Fitting a minibinder to catechol 2,3-dioxygenase

The site on this catechol 2,3-dioxygenase from Bacteroidota posed a mixed chemical problem. Acidic side chains, nonpolar patches and exposed backbone lay close together, so a binder had to cover greasy surface while giving polar groups partners in place of water. Every structure and binding outcome described here came from computation, and none was measured.

The target sequence: MSDSTTTKQIQGIAPLLQVFDMPVALGFYRDVLGFEIVQASGEGDDVDWVLLKLNGIELMLNTAYEKPNRPAEPDEQRTAAHTDTSLYFGHPDIDMLYSYLLSKGMHLKQPQITGYGWKAIYLLDPDGYQLCFHWSVP

The starting binder, 84 residues long: MERKFEGYTIRLASFKKLSENLIYAKYEVYDPSGKKYKAVLLYNKEIDSAVMIPDGALREIFRGSGARFNSLLVAMAEEYEASQ

Backbone model:
Amino acid sequence: MSDSTTTKQIQGIAPLLQVFDMPVALGFYRDVLGFEIVQASGEGDDVDWVLLKLNGIELMLNTAYEKPNRPAEPDEQRTAAHTDTSLYFGHPDIDMLYSYLLSKGMHLKQPQITGYGWKAIYLLDPDGYQLCFHWSVP
Amino acid sequence: MERKFEGYTIRLASFKKLSENLIYAKYEVYDPSGKKYKAVLLYNKEIDSAVMIPDGALREIFRGSGARFNSLLVAMAEEYEASQ
């Protein structure tokens, strides 16, 4: 009797992040981190929704506001609420990624060995979401 | 509080702690002719990471020096916090 066969067909994950300004978010995810837009709700950068892909990783961005109500800056309450959400990514050369991110104007702490023995860097996105890039150390 | 950066004058215009470790600060940036730009710094002290959200013109102006500019904004926010 296979009572869990159906759930074993679940595949993939694509977090949906709520962003205050799509051009700002794409400047971070597409232009700095290298995600590619594979689907969008419209033309250009000022769209309401995109599906991003990078090496099989999927991520979605959605505007948090209707166009007449969009703030010029990230909302304080929403930004604070986003900080309890972290996305963890792998990258085989954390030192190279760190140097690259500095060259792109990012401010972040240099790579650290975590309590679980992996090398990691941490990055804040424009909407308060936290990203970790990490890799096991030989 | 004011600082100079590549001929621009940077003024901390507003400072808020959204939580124990999260700083939300706004800056006014003036070019030598007095033209004003705006920037927002979001700084998470727990992970020691900050992101700056400038207007588009300001992003182009500091494209080659963005890391140093972001670090200046962080330093200004830390100095202001310490003075409270």
């Amino acid at each position: 009797m296979s009572d869990s066969t159906t759930t074993k067909q679940i595949q993939g994950i694509a977090p949906l992040l709520q962003v205050f300004d799509m051009p700002v978010a794409l400047g971070f995810y597409r232009d700095v981190l290298g995600f590619e837009i594979v689907q969008a709700s419209g033309e250009g950068d000022d769209v309401d929704w995109v599906l991003l892909k990078l090496n099989g990783i999927e991520l979605m961005l959605n505007t948090a506001y209707e166009k007449p109500n969009r703030p010029a800056e990230p909302d304080e309450q929403r930004t604070a609420a986003h900080t309890d959400t972290s996305l963890y990514f792998g990258h085989p050369d954390i030192d190279m990624l760190y140097s690259y991110l500095l060259s792109k104007g990012m401010h972040l702490k240099q790579p650290q060995i975590t309590g679980y023995g992996w090398k990691a860097i941490y990055l804040l996105d424009p909407d308060g979401y936290q990203l970790c890039f990490h890799w096991s150390v030989p | 509080m004011e600082r100079k950066f590549e001929g621009y004058t940077i003024r901390l215009a507003s400072f808020k702690k959204l939580s124990e470790n999260l700083i939300y600060a706004k800056y006014e940036v003036y070019d030598p002719s007095g033209k004003k730009y705006k920037a927002v710094l979001l700084y998470n002290k727990e992970i020691d990471s900050a992101v700056m959200i400038p207007d588009g013109a300001l992003r182009e102006i500091f494209r080659g020096s963005g890391a140093r500019f972001n670090s200046l904004l962080v330093a200004m926010a830390e100095e202001y916090e310490a003075s409270q």

The binder laid a sheet and a helix against the target. On its fifth strand, Asp48 and Ala50 paired with the backbone of target Lys109 and His107. Binder Leu42, Val51 and Ile53 covered nonpolar surface, while its Lys16 and Lys26 formed salt bridges with target Glu76 and Glu73. Each round made edits to the best binder so far, the working design, and was judged against it.

Round 1 combined L18K with N70A and ranked far worse. On the second strand, binder Lys18 met target Glu76 and Ala80 as leucine had, bringing a charge without gaining a salt bridge. In the binder's second helix, Ala70 only grazed target His107, against which asparagine had rested. Either change could have been responsible.

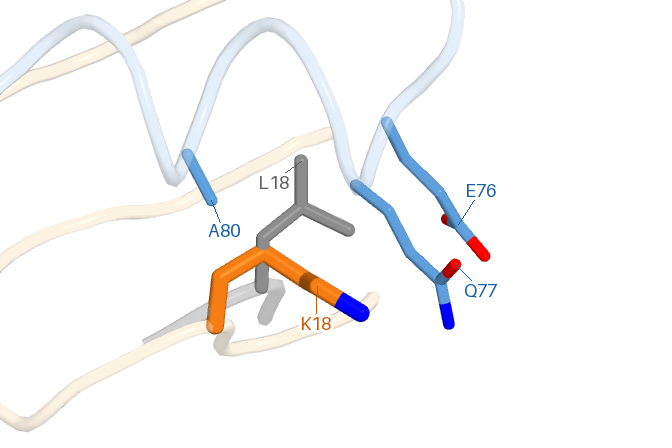
L18K beside target Glu76 and Ala80, with the old side chain gray, the new one orange and target residues blue. In every panel, a dashed line is a polar contact in that particular model; the description keeps to bonds found in a majority of the models.

In round 2, V40L and L42F, both on the fourth strand, were predicted to destabilize the complex. Binder Leu40 kept valine's contact with target Glu73, while Phe42 reached beyond target Thr79 and Leu124 to Thr83 and Gly128. However, binder Tyr24 and Ile53 lost packing against target Pro74 and Val24, respectively, suggesting that the added bulk shifted the sheet.

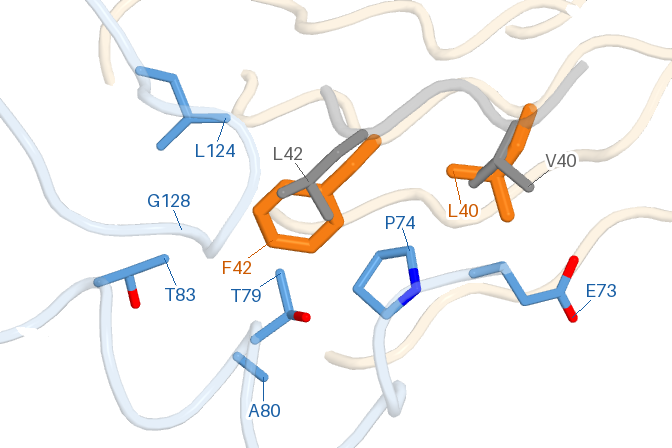
L42F and V40L among target Glu73, Thr79, Thr83, Leu124 and Gly128.

Round 3 tried Y43F with G66Y, and the ranking hardly moved. Binder position 43 only brushed target Leu124 with either ring, and Tyr66, like the glycine before it, stayed at the fringe near target Gly105. Neither edit was carried forward.

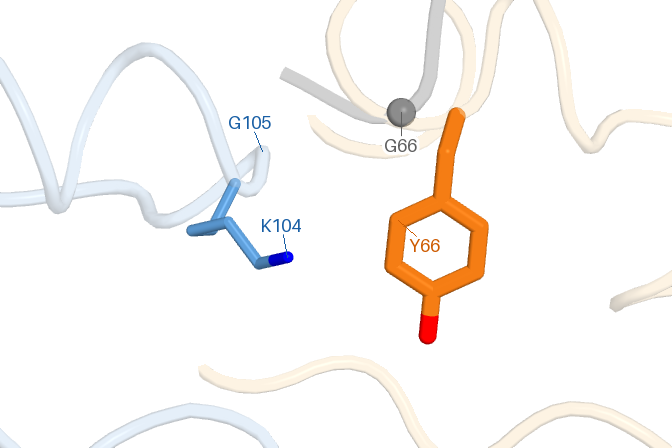
G66Y near target Lys104 and Gly105.

With L42R and A50L in round 4, the modelled interface deteriorated sharply. The binder could not be placed reliably, leaving no new contacts to interpret. Its Leu42 had covered target Thr79 and Leu124, and its Ala50 had lain against target His107, so a buried charge and crowding were both plausible causes.

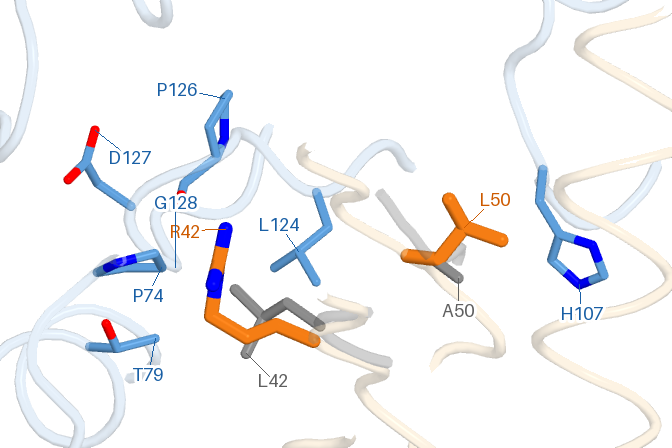
L42R and A50L laid onto the working design's pose, near target Thr79, His107 and Leu124.

Round 5 paired L42F with D48S and ranked far worse. Binder Ser48 preserved aspartate's backbone bond and packing with target Lys109. The ring at binder position 42 again spread to target Thr83 and Gly128, and packing against target Pro74 and Val24 was again lost. The repetition suggested that a larger side chain could gain local contacts while spoiling the fit elsewhere.

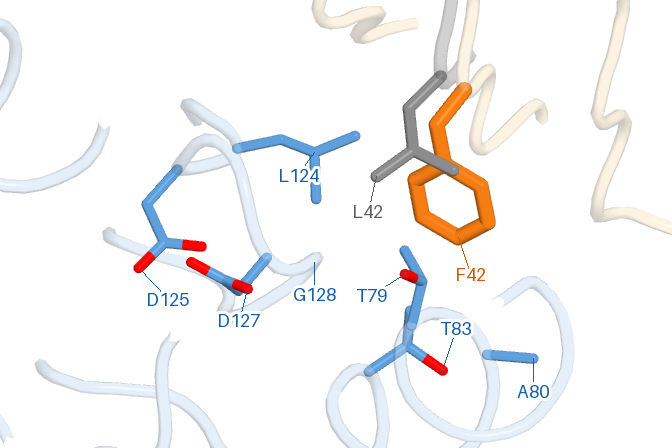
L42F among target Thr79, Ala80, Thr83, Leu124 and Gly128.

D48S and S49A, in round 6, were predicted to be tolerated, with no real change in rank. The backbone bond to target Lys109 survived. Binder Ala49 still touched target Leu123, but gave up serine's contact with target Leu108 and its hydrogen bonds to the backbone of target His107 and Leu124. The hydroxyl therefore seemed dispensable here. The working design stayed as it was.

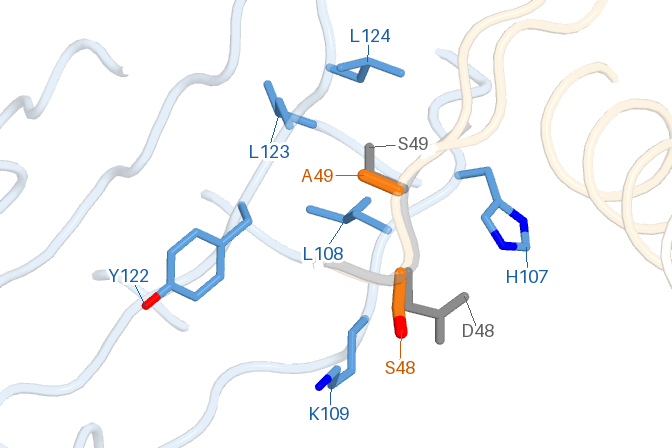
S49A and D48S beside target His107, Lys109, Leu123 and Leu124.

Round 7 introduced L42E and S71A, which were predicted to be severely damaging. Binder Glu42 made a hydrogen bond to target Thr79 but left target Leu124, and Ala71 lost serine's hydrogen bond to target His107. A carboxylate is costly to remove from water, and the new bond may not have repaid that cost.

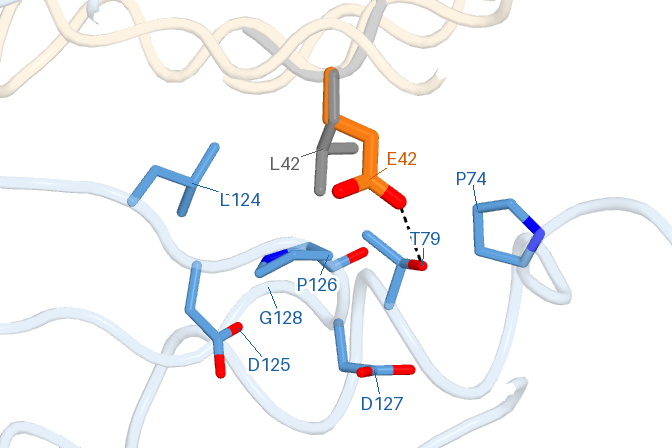
L42E near target Pro74, Thr79 and Leu124.

In round 8, Y24R together with I53F ranked better. On the third strand, binder Arg24 kept tyrosine's hydrogen bond to the backbone of target Pro74 and added salt bridges to target Glu73 and Glu76. Binder Phe53 presented a broader nonpolar face to the patch isoleucine had occupied, formed by target Phe20, Val24, Pro74 and Pro126. Charge pairing, fuller packing or both may have helped, and both edits entered the working design.

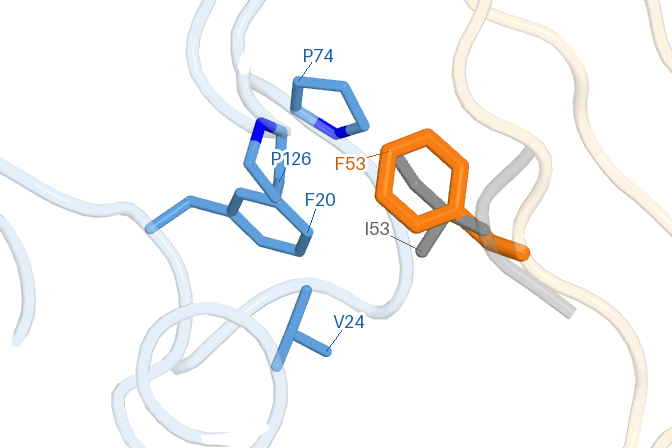
I53F among target Phe20, Val24, Pro74 and Pro126.

Round 9 brought S49E and S71G, and the design ranked far worse. No dependable binding arrangement emerged. Binder Ser49 had nestled among target Leu108, Leu123 and Leu124, probably a poor home for a long, charged side chain. Glycine at binder position 71 removed the hydroxyl that had bonded to target His107 and may also have loosened the helix.

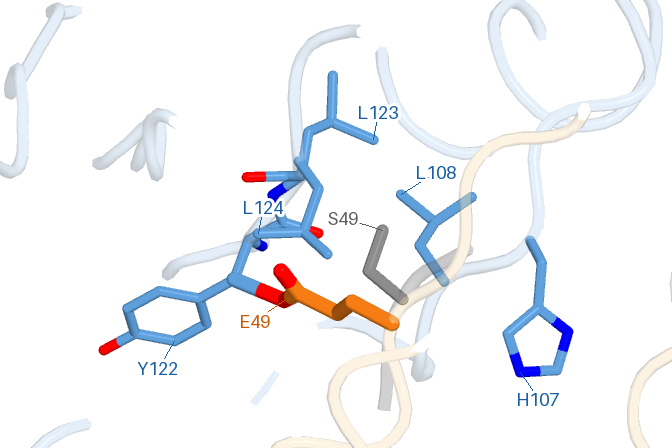
S49E beside target His107, Leu108, Leu123 and Leu124.

A50L and A67T, in round 10, were predicted to destabilize the complex greatly. Binder Leu50 retained the backbone bond and packing with target His107, whereas Thr67 lost alanine's contacts with target Leu102 and Gly105. Contacts along the binder's third strand also shifted, as though the larger side chains had changed how it sat.

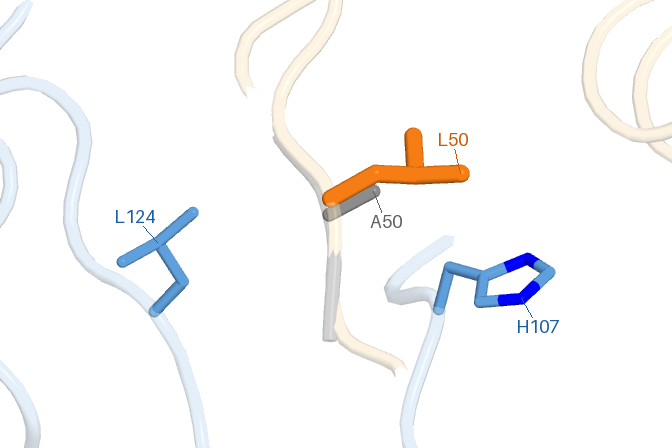
A50L next to target His107 and Leu124.

Round 11 tested L22I with V40Y, and the modelled interface deteriorated. Binder Ile22 held only target Thr83, where leucine had also covered Thr79 and Ala80. Binder Tyr40 gained packing against target Glu73 and Pro74, but binder Arg24 lost its packing against the former and its hydrogen bond to the latter. The ring may have competed with arginine for room.

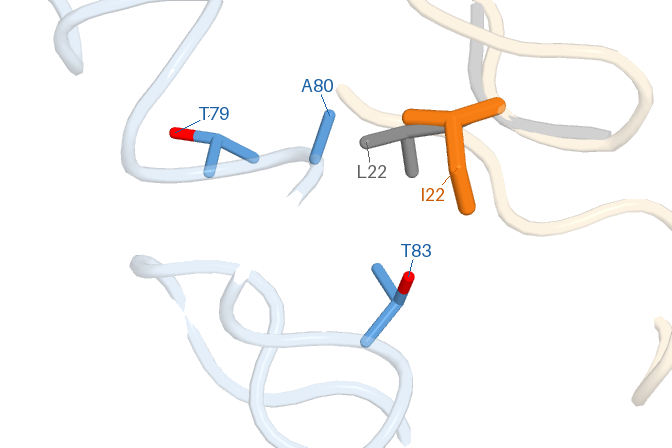
L22I facing target Thr79, Ala80 and Thr83.

In round 12, V40L and R59K were predicted to be advantageous. Binder Leu40 rested against target Glu73, which valine had scarcely reached in the working design, although binder Arg24 gave up its own packing there. Position 59, in the binder's first helix, had no lasting target contact with either residue. Leucine was thus the likelier contributor, though it was not tested alone. Both edits were carried forward.

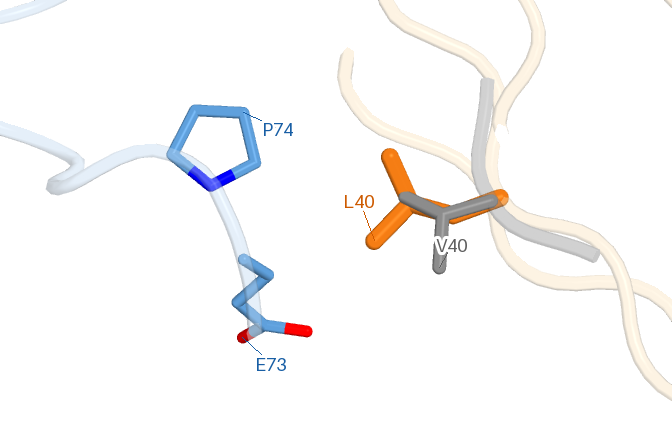
V40L beside target Glu73 and Pro74.

Round 13 combined F53D and S71D and ranked far worse. Binder Asp71 still formed a hydrogen bond to target His107, but Asp53 all but abandoned the nonpolar patch that phenylalanine had covered. Nearby, binder Val51 lost target Leu124 and Asp125. A short, charged side chain facing a greasy surface was the more evident mismatch.

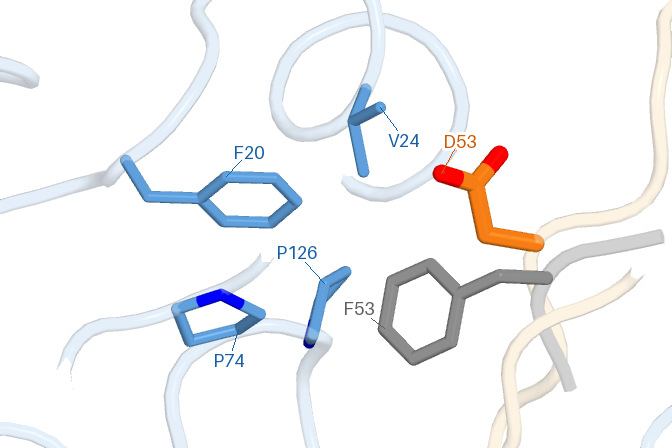
F53D with target Phe20, Val24, Pro74 and Pro126.

N44F and A50V followed in round 14 and were predicted to be highly damaging. Binder Phe44 added target Gln130 to asparagine's contact with Leu124, and binder Val50 kept the backbone pairing with target His107. Yet binder Leu42 and Ile47 both came away from target Leu124, so the extra bulk may have displaced existing packing.

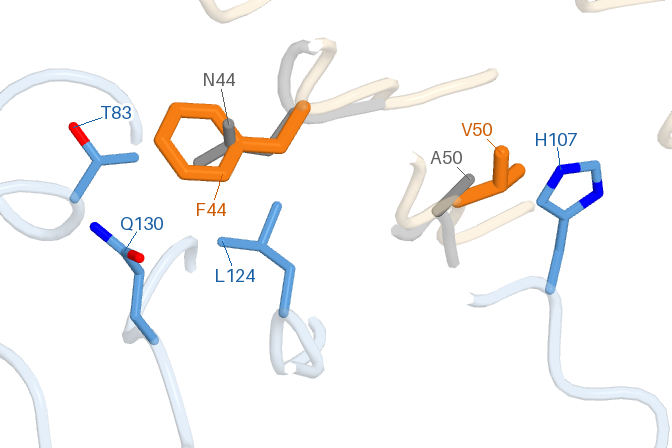
N44F and A50V near target Thr83, His107, Leu124 and Gln130.

With E46D and A50K, round 15 ranked far worse. The binder's placement was too uncertain for contacts to be read. Its loop residue Glu46 had only skimmed target Gln130, so suspicion fell mainly on the long lysine, placed where alanine had fitted closely against target His107.

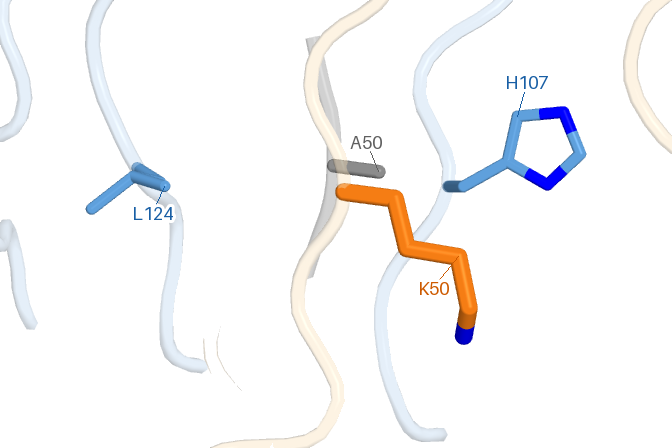
A50K beside target His107 and Leu124.

In round 16, L42N and A50T made the modelled interface deteriorate severely. Binder Asn42 made only glancing contact with target Thr79 and Leu124, which leucine had covered. Binder Thr50 maintained alanine's contacts with target His107, but binder Ala67 lost target Leu102. Lost nonpolar cover and crowding by the branched threonine were both possible explanations.

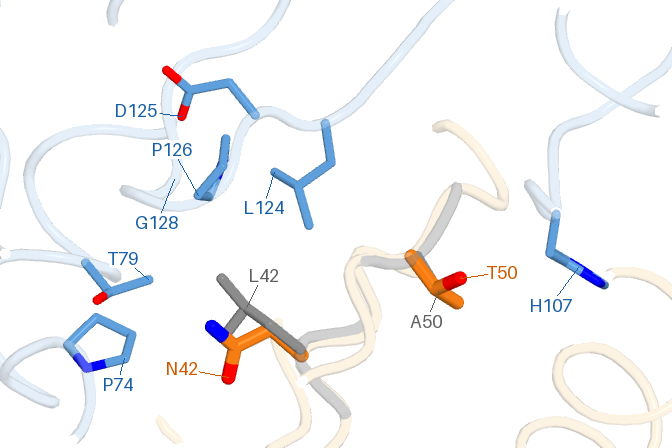
L42N and A50T among target Pro74, Thr79, His107, Leu124 and Pro126.

Round 17 joined K26R to N44Y and ranked worse. Binder Arg26 preserved lysine's salt bridge with target Glu73, but binder Arg24 lost its own, perhaps through competition for the carboxylate. Binder Tyr44 extended from target Leu124 to Thr83 and Gln130, yet the wider contact brought the pair no net benefit.

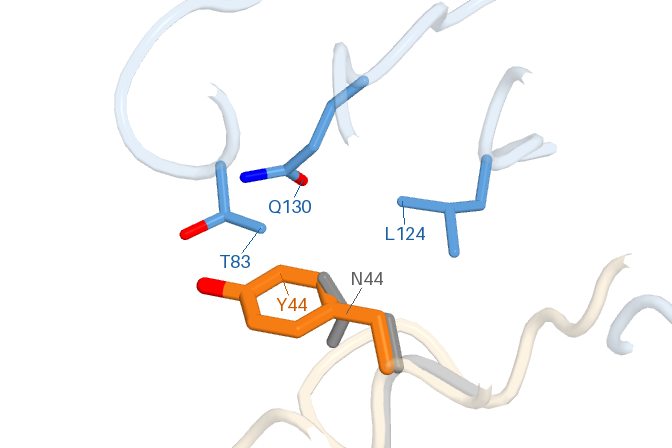
N44Y near target Thr83, Leu124 and Gln130.

K16H and D48S, in round 18, were predicted to destabilize the complex. Binder His16 offered target Glu76 a hydrogen bond in place of lysine's salt bridge and packing. Binder Ser48 kept the backbone pairing but lost a hydrogen bond that aspartate now made to target His107. The tolerance of D48S in round 6 pointed toward K16H, although the surrounding design had since changed.

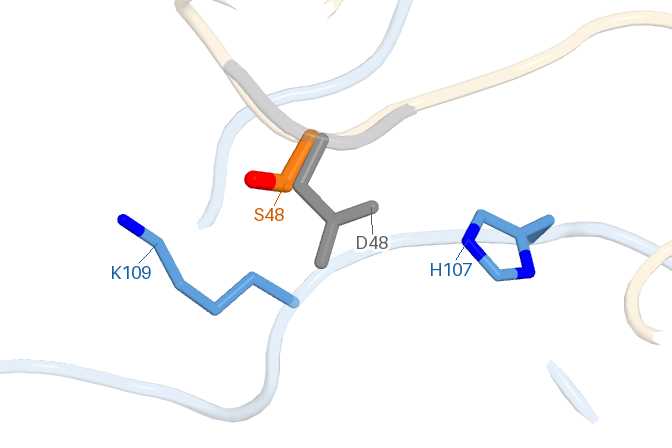
D48S beside target His107 and Lys109.

Round 19 tried L18M with G66N, and the design ranked far worse. Binder Met18 kept leucine's contact with target Glu76 and added Thr79, while binder Asn66 had no stable partner where glycine had brushed target Gly105. Elsewhere, binder Arg24 lost its salt bridge to target Glu73, and binder Asp48 its hydrogen bond to target His107. The contacts at the edited positions did not explain so large a decline.

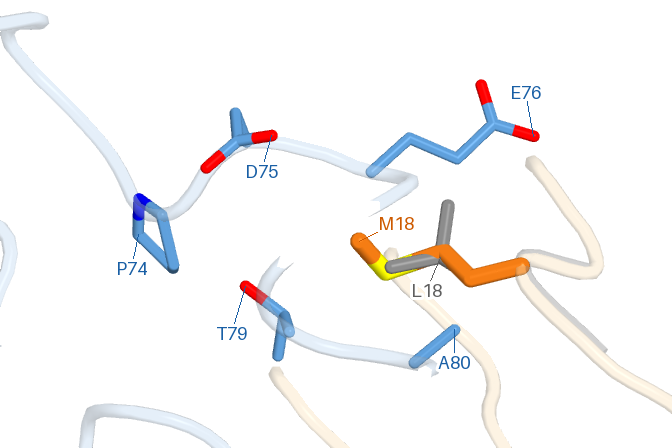
L18M facing target Glu76, Thr79 and Ala80.

The best design overall was that of round 12, carrying Y24R, V40L, I53F and R59K. It ranked better than the start, and its interface was predicted with confidence.

Its sequence: MERKFEGYTIRLASFKKLSENLIRAKYEVYDPSGKKYKALLLYNKEIDSAVMFPDGALKEIFRGSGARFNSLLVAMAEEYEASQ

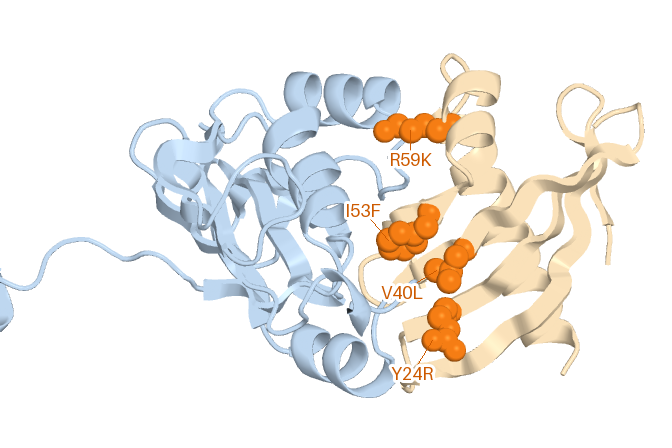
The whole final complex, with the target pale blue, the binder pale orange and the side chains that differ from the start as orange spheres.

For this target, the predictions favored positive side chains at binder positions 16, 24 and 26, facing target Glu73 and Glu76, with leucines alongside at binder positions 18, 22 and 40. They also favored nonpolar cover, with binder Phe53 on the patch around target Phe20 and Pro126, and binder Leu42 over target Thr79 and Leu124. Along the target backbone from His107 to Lys109, the preferred binder had Asp48, a small residue at 49 and alanine at 50, supported by Ala67, Asn70 and Ser71 from its helix.

The predictions argued against anything larger than alanine at binder position 50, aromatic or polar replacements at 42, aromatic rings at 44 and acidic residues at 49 or 53. Because the edits always came in pairs, each preference remained an inference, best supported at positions 42 and 50, where several different replacements all appeared in designs that ranked worse.